Biochemist: A phenylalanine on one of the target's helices meets both CDR1 and CDR2 of our nanobody. The target is a bifunctional nuclease family protein from Halorussus, possibly a single domain of it.

Target sequence: MDADIDAVRVAMTDDGPVPVIVLAPNDEEGVLPIFIGFEEAVSIARGMEAEDIGRPMTHDLTLDLVEELGGRVTRVVVSALEDNTYIADLHVDTPRGEAVVDARPSDSLALAARTNAPVEVEDDVFESGRRDRDEFDQLQDIKEVVDLEP

Starting nanobody: QVQLVESGGGLVQAGGSLRLSCAASGRISSIQLMGWFRQAQGKEREFVATIIVKGSNTYYTNSVKGRFTISRDDATNTVYLQMNSLKPEDTAIYYCAAIEHFGEDAPVPKRLNNYWGQGTQVTVSS

Modelled complex:
């Protein structure tokens, strides 16, 4: 199913703050939360900004290399949950044809945010991991918590 | 290979103040968070305060809000916990913690504190 990166927020836990990606499928009321690190959350949030800010990060360099080699990120699919960890398929057009790269959702979504590539979630992944939007709507956005330009 | 060294613990009367320090050394450039946890005798370790290293935000457990202040000195890579209006309930071993978090892309939060100090005793007498 098609989804958007709704927000990158910060949840308070018994062990302190933890960033979370909130994926919102277009035709569903629930969300898929993916808990990540601060460095990954900053990268996704920077990619979602309309303007370049600061020095290029690793994900910016990654895209520059893909593009220099004649490739283009075409879509990201959150495709599985294995060993309590989400997996994504990163789809890239290349001069040799389509490549599909297994990647972390956090890395793939950082690239999708920069390229506006479509984001998808497999139906069974969403059904197993879905939560109420209300759990996340009151959390602070990562942009209010961290300086996106170090 | 990050080392955390706490100092500043001790005995203080209720209503008094203490300042804890945690000096970080080693490969500190990857540290995203630093903070304080405490463990009273016979209880589970609990979160006290954290500061985001590459930002300005601080977080506190409810029982210390308004009394404790966490801060960081970038030049010395040292995190401080200023503890004011101390109560006997604040008596515990205080541990510095640091997170070098690479992300696990998980359906629930995981406990991700990578490094711990040895702890410093704080005792608040009535």
């Amino acid at each position: 199913m098609d989804a958007d990166i709704d927000a990158v927020r910060v949840a308070m836990t018994d062990d302190g703050p933890v960033p979370v990606i909130v994926l919102a499928p277009n035709d569903e009321e629930g969300v898929l939360p993916i808990f990540i690190g601060f460095e990954e959350a900053v990268s996704i949030a920077r990619g979602m900004e309309a303007e370049d800010i600061g020095r290029p990060m690793t994900h910016d360099l990654t895209l520059d290399l893909v593009e220099e080699l004649g490739g283009r990120v075409t879509r990201v699919v959150v495709s599985a949950l294995e060993d309590n960890t989400y997996i994504a398929d990163l789809h890239v057009d290349t001069p040799r044809g389509e490549a599909v790269v297994d990647a972390r959702p956090s890395d793939s979504l950082a690239l999708a945010a920069r390229t506006n590539a479509p984001v998808e979630v497999e139906d069974d992944v969403f059904e197993s991991g879905r939560r109420d939007r209300d759990e996340f709507d009151q959390l602070q956005d990562i942009k209010e918590v961290v300086d996106l330009e170090p | 290979q990050v080392q955390l060294v706490e100092s500043g613990g001790g005995l203080v009367q209720a209503g008094g103040s203490l300042r804890l320090s945690c000096a970080a050394s080693g490969r500190i450039s990857s540290i995203q968070l630093m903070g304080w946890f405490r463990q009273a005798q016979g209880k589970e370790r609990e979160f006290v305060a954290t500061i985001i290293v590459k930002g300005s935000n601080t977080y506190y457990t409810n029982s210390v809000k308004g009394r404790f202040t966490i801060s960081r000195d970038d030049a010395t890579n040292t995190v401080y916990l200023q503890m004011n209006s101390l109560k006997p309930e604040d008596t515990a071993i205080y541990y510095c913690a640091a997170i070098e978090h690479f992300g696990e892309d998980a359906p629930v939060p995981k406990r991700l504190n990578n490094y711990w100090g040895q702890g410093t005793q704080v005792t608040v007498s009535s």

How does the binder sit?

Structural biologist: Every structure and effect here comes from comparing computed predictions, and none is measured. Numbering runs sequentially along each chain, without an antibody scheme. That phenylalanine is target Phe38. CDR3 lies along the target strand carrying Phe35, CDR2 reaches target Val145, and the framework meets the target loop around Asp15.

Biochemist: What happens with I99V + A106R?

Structural biologist: Both are in CDR3. Ile99 has no steady contact, and Ala106 makes a backbone hydrogen bond with target Phe35. The mutant is predicted to bind better and becomes the parent sequence. Val99 stays off the target and Arg106 keeps that bond. Binder Phe102 gains contact with target Phe38, while binder Leu33 and Gly103 each lose an interaction. The loop may settle differently, but neither substitution can be singled out.

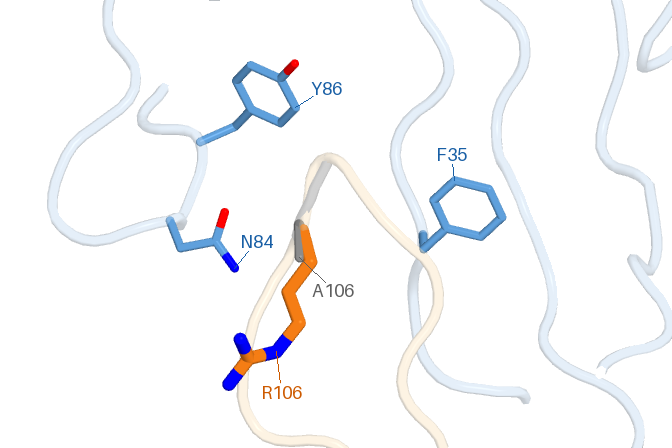
A106R beside target Phe35, Asn84 and Tyr86, with the old side chain gray, the new one orange and target residues blue. Each close-up shows one of several predicted models, with close polar atoms joined by dashes; the discussion ignores those that don't recur across predictions.

Biochemist: And N57G + K110R?

Structural biologist: Asn57 in CDR2 hydrogen-bonds to the backbone of target Glu144 and rests on Val145. Lys110 in CDR3 has no steady partner. Predicted affinity is about the same, so the parent sequence stays. Gly57 only grazes target Val145, and Arg110 finds no partner either. Binder Lys54 and Ser56 gain backbone bonds to target Asp147 and Val145, perhaps offsetting the loss of the asparagine and of binder Phe102's contact with target Phe38.

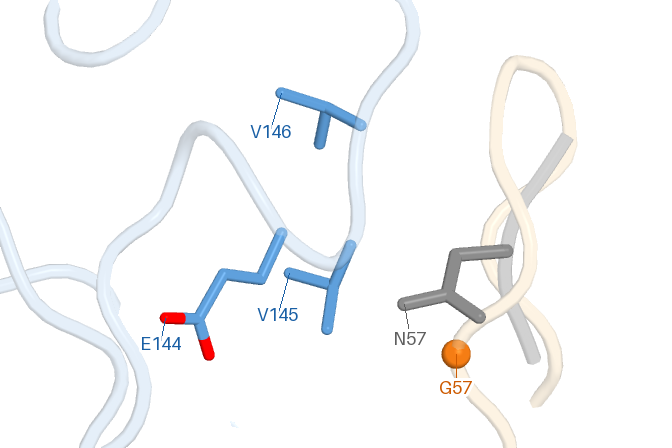
N57G with target Glu144, Val145 and Val146.

Biochemist: What about R106A + V108D + R111L in CDR3?

Structural biologist: Arg106 has its backbone bond to target Phe35, Val108 brushes target Phe35 and Asn84, and Arg111 lies against target Asp15, hydrogen-bonding to its backbone. The mutant is expected to be a much weaker binder. The pose shifts: Ala106 keeps the bond and Asp108 skims target Phe35, but Leu111 ends up at target Asn84. Binder Phe47 and Tyr59 lose contacts with target Met12, Gly16 and Pro17. Slipping off that patch probably matters, though the responsible substitution is unclear.

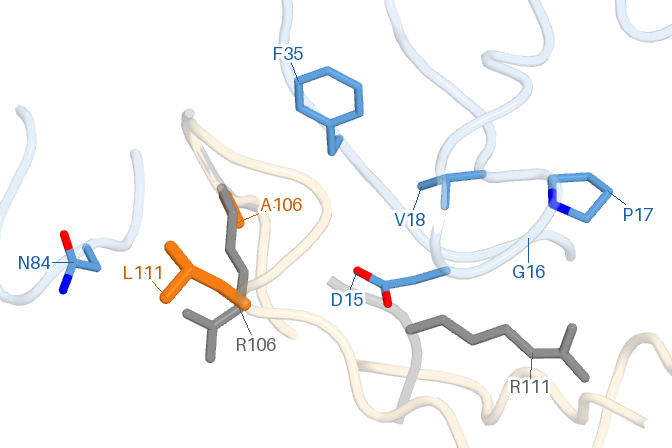
R106A and R111L with target Asp15, Gly16, Pro17, Val18, Phe35 and Asn84.

Biochemist: How does N57G + F102M + V108S do?

Structural biologist: Asn57 and Val108 sit as before, and Phe102 in CDR3 covers target Pro19, Gly37 and Phe38. The prediction is essentially unchanged, and we keep the parent sequence. Gly57 bonds to target Val145 through the backbone, Ser108 grazes target Phe35, and Met102 covers target Val18, Gly37 and Phe38. A flexible hydrophobic chain seems able to replace the ring, at least in this combination.

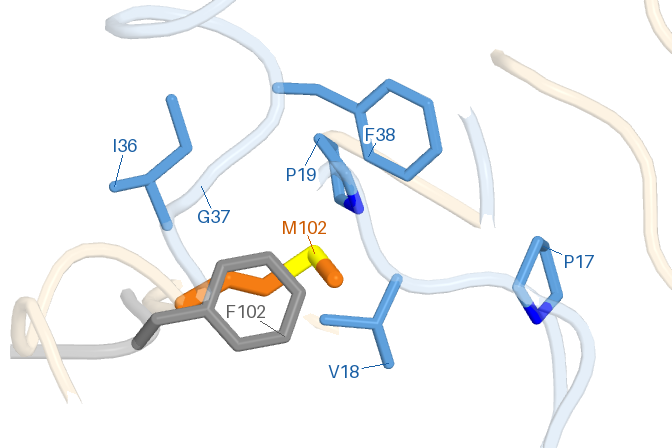
F102M with target Val18, Pro19, Gly37 and Phe38.

Biochemist: And N57G + V108E + R111L?

Structural biologist: Asn57 contacts target Glu144 and Val145, Val108 brushes target Phe35 and Asn84, and Arg111 holds target Asp15. This comes out ahead in the prediction and is the new parent sequence. Binder Lys54, Ser56 and Gly57 now make backbone bonds to target Asp147 and Val145. Glu108 hydrogen-bonds to target Asn84, and Leu111 lies along the target from Asp15 to Val18. Glutamate's reach and leucine's nonpolar bulk plausibly both help. Still, N57G also appears in neutral mutants and R111L in a poor one, so the credit belongs to the combination.

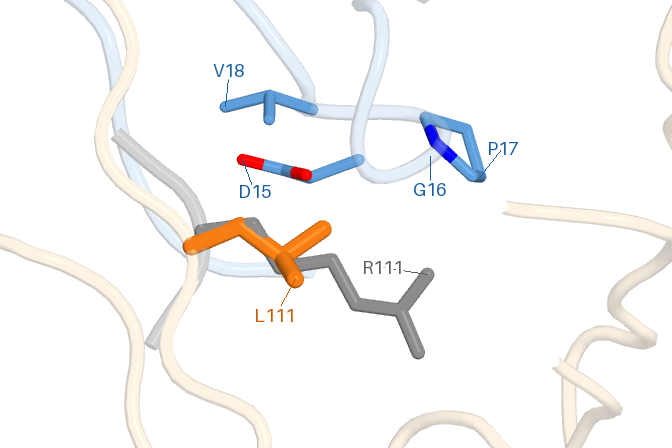
R111L with target Asp15, Gly16, Pro17 and Val18.

Biochemist: What does E104Y + R106S do?

Structural biologist: Glu104 in CDR3 lightly touches target Phe35, Thr85 and Arg104, and binder Arg106 has its backbone bond. The mutant is level by the score and is not adopted. Tyr104 is equally peripheral, and the new serine keeps the bond to target Phe35, although binder Glu108 loses its bond to target Asn84. Alanine, arginine and serine all make the bond at 106, as expected of a main-chain interaction.

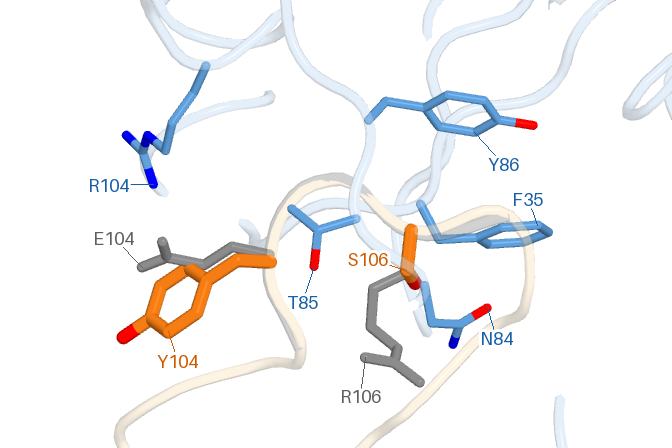
R106S and E104Y with target Phe35, Asn84, Thr85, Tyr86 and Arg104.

Biochemist: What about L33V?

Structural biologist: Leu33 in CDR1 spans target Pro17 and Phe38. Predicted affinity is far lower. Valine reaches only Phe38, and binder Phe47, Ile52 and Lys54 each lose a contact. The shorter, beta-branched side chain probably cannot bridge the two hydrophobic residues, which loosens the surrounding fit.

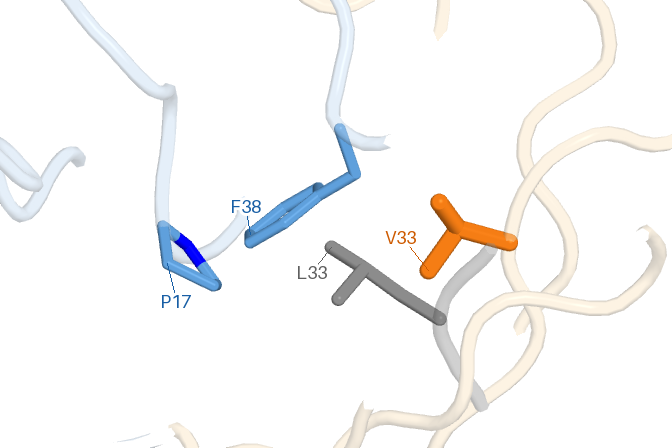
L33V with target Pro17 and Phe38.

Biochemist: And Y59D + E104L + E108G?

Structural biologist: Tyr59 in CDR2 covers target Val10, Met12 and Pro17, Glu104 is peripheral, and Glu108 bonds to target Asn84. The mutant is greatly inferior by the score. The prediction cannot place it reliably, so there are no new contacts to read. Putting a charge against a hydrophobic patch is a reasonable suspect, but the three substitutions cannot be separated.

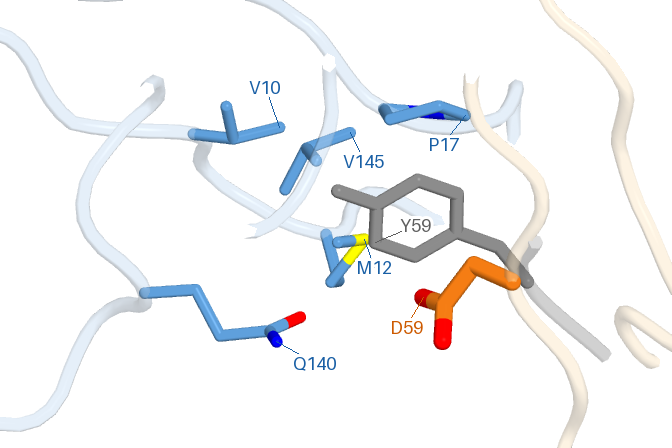
Y59D with target Val10, Met12 and Pro17.

Biochemist: How does F102Y fare?

Structural biologist: In this parent sequence, Phe102 lies against target Val18, Pro19, Gly37 and Phe38. The mutant is predicted to bind worse. Tyrosine keeps three of those contacts but loses Pro19, and binder Phe47 and Asp105 also lose some packing. The added hydroxyl may be awkward on this largely nonpolar surface.

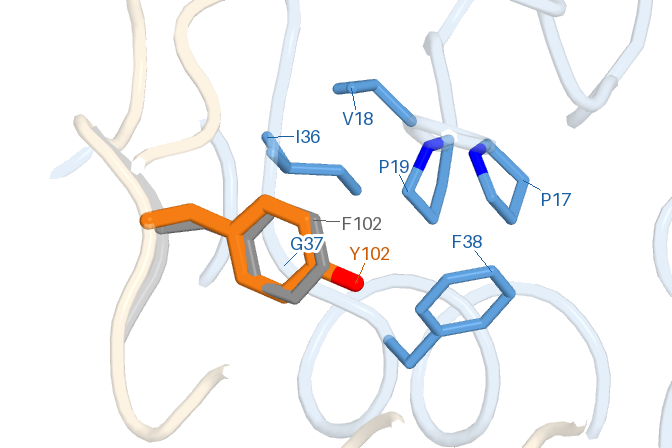
F102Y with target Val18, Pro19, Gly37 and Phe38.

Biochemist: And P109Y?

Structural biologist: Pro109 in CDR3 nestles among target Thr13, Val18 and Phe35. The mutant comes out far behind in the prediction. Tyrosine leaves that spot for target Asn84, and CDR2 loses backbone bonds to target Val145 and Asp147. Proline probably both fits the space and fixes the loop's shape, which a large aromatic cannot do.

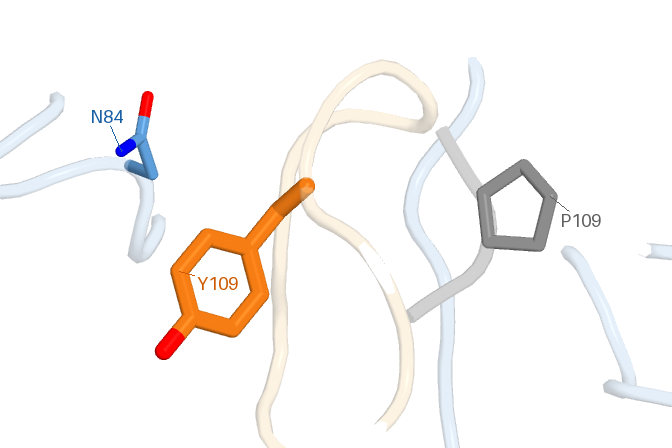
P109Y with target Asn84, the old binder laid onto the new pose.

Biochemist: What happens with N113H?

Structural biologist: Asn113 in CDR3 has no steady target contact. The mutant is expected to be a stronger binder and becomes the parent sequence. His113 only brushes target Asp15, so the contacts do little to explain the gain.

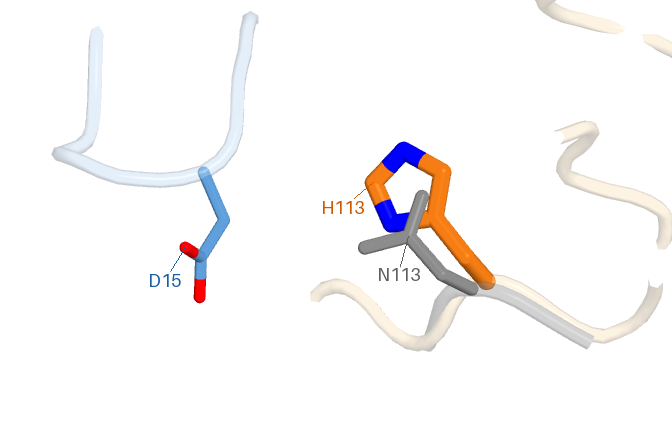
N113H with target Asp15.

Biochemist: What about I52V + F102Y + E108P?

Structural biologist: Ile52 in CDR2 touches target Phe38, Val145 and Val146. Phe102 covers target Val18, Gly37 and Phe38, and Glu108 bonds to target Asn84. Predicted affinity is much lower. Val52 retains only target Phe38, Tyr102 moves to hydrogen-bond with the backbone of target Ile36, and Pro108 rests on target Phe35. Binder Gln32 loses its bonds to the backbone of target Phe38 and Glu39. Thinner packing around that helix may explain the drop, with the blame unresolved.

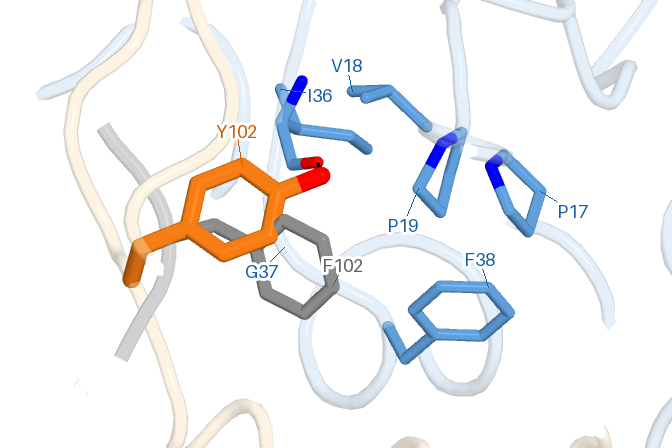
F102Y with target Val18, Ile36, Gly37 and Phe38.

Biochemist: And Y59Q + F102Y?

Structural biologist: Tyr59 covers target Val10, Met12 and Pro17, and Phe102 sits as just described. The mutant is predicted to bind far worse. Gln59 trades target Val10 for Val145 and a hydrogen bond to target Gln140. Tyr102 packs broadly and bonds to the backbone of target Pro17, while binder Ser56 loses its backbone bond. The new polar contacts apparently do not compensate. F102Y alone costs less in the previous parent sequence, which suggests that the ring at 59 matters too.

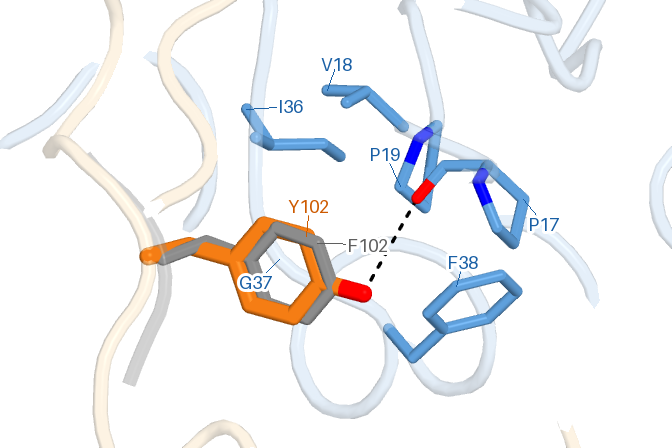
F102Y with target Pro17, Val18, Pro19, Ile36, Gly37 and Phe38.

Biochemist: How about L33M + D105E?

Structural biologist: Leu33 bridges target Pro17 and Phe38. Asp105 in CDR3 makes backbone bonds with target Phe35 and Tyr86, touches target Pro105, and hydrogen-bonds to both the backbone and side chain of target Ser106. The mutant is inferior by the score. Yet Met33 and Glu105 keep all those contacts, and Glu105 adds target Arg104. The contacts offer no explanation, and either substitution could be responsible.

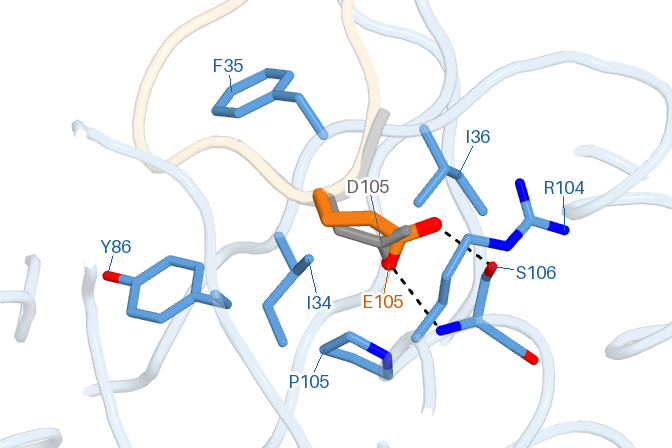
D105E with target Phe35, Tyr86, Arg104, Pro105 and Ser106.

Biochemist: And G55S + S56G + E104V?

Structural biologist: In CDR2, Gly55 skims the target from Val145 to Asp147, and Ser56 has a backbone bond to target Val145. In this parent sequence, binder Glu104 forms a salt bridge with target Arg104. The mutant is expected to be a far weaker binder. Ser55 remains marginal, Gly56 loses steady contact, and Val104 moves onto target Ile36. Binder Gln32 also loses its bonds to the helix. Moving the glycine may reshape the CDR2 turn. The lost salt bridge could contribute, though tyrosine at 104 is tolerated in an earlier mutant.

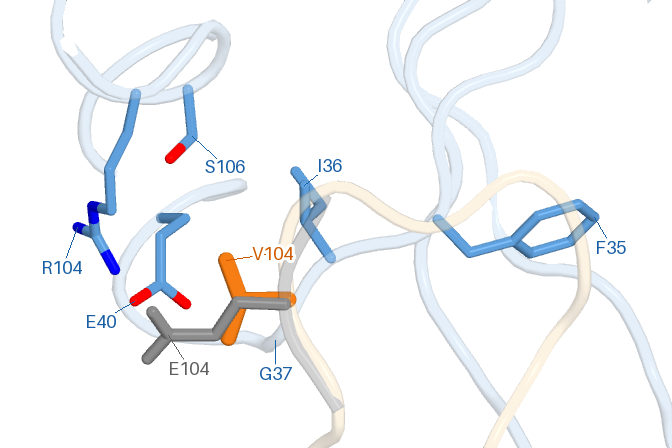
E104V with target Phe35, Ile36 and Arg104.

Biochemist: What does D105Q do?

Structural biologist: Asp105 has its network with target Phe35, Tyr86, Pro105 and Ser106. Predicted affinity is about the same, and the parent sequence stands. Gln105 loses the backbone bond to target Phe35 but keeps the one to Tyr86 and both bonds to Ser106. Hydrogen bonding here seems to matter more than negative charge.

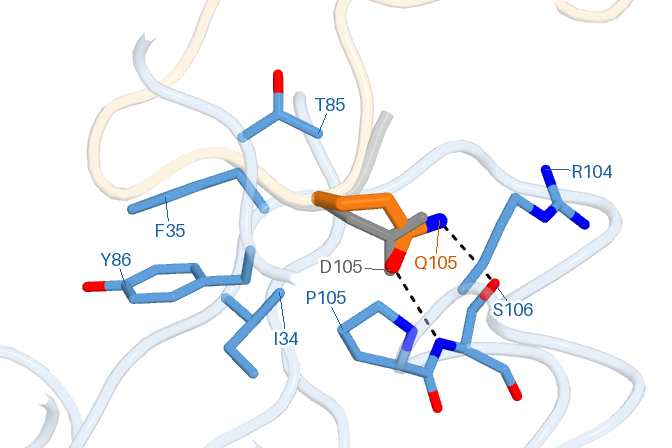
D105Q with target Phe35, Tyr86, Arg104, Pro105 and Ser106.

Biochemist: Which design is best overall?

Structural biologist: The one carrying N57G + I99V + A106R + V108E + R111L + N113H. It is predicted to bind far better than the starting nanobody, with a confidently modelled interface.

Final sequence: QVQLVESGGGLVQAGGSLRLSCAASGRISSIQLMGWFRQAQGKEREFVATIIVKGSGTYYTNSVKGRFTISRDDATNTVYLQMNSLKPEDTAIYYCAAVEHFGEDRPEPKLLHNYWGQGTQVTVSS

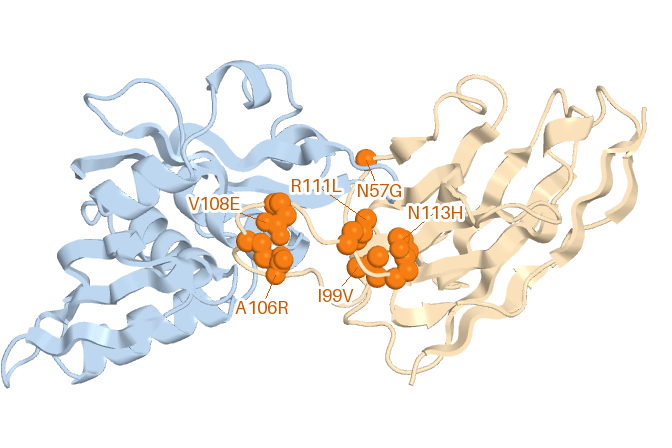
The whole final complex, with the target pale blue, the binder pale orange and side chains that differ from the start as orange spheres.

Biochemist: So what does this target want from a binder?

Structural biologist: The predictions favor hydrophobic cover from target Met12 and Pro17 across to Phe38. Single substitutions support leucine at binder position 33, phenylalanine at 102 and proline at 109, while combined ones suggest keeping Ile52 and Tyr59. Around that core, they favor backbone pairing of CDR2 with target Val145 and Asp147, and of CDR3 with target Phe35 and Tyr86. Binder Gln32 bonds to the target helix, and position 105 suits aspartate or glutamine bonding to target Ser106. Gly57, Glu108 and Leu111 are favored as a set, and His113 for unclear reasons. The predictions argue against shortening 33, adding a hydroxyl at 102 or putting a bulky ring at 109, and less certainly against small polar residues at 59 or rearranging the CDR2 turn.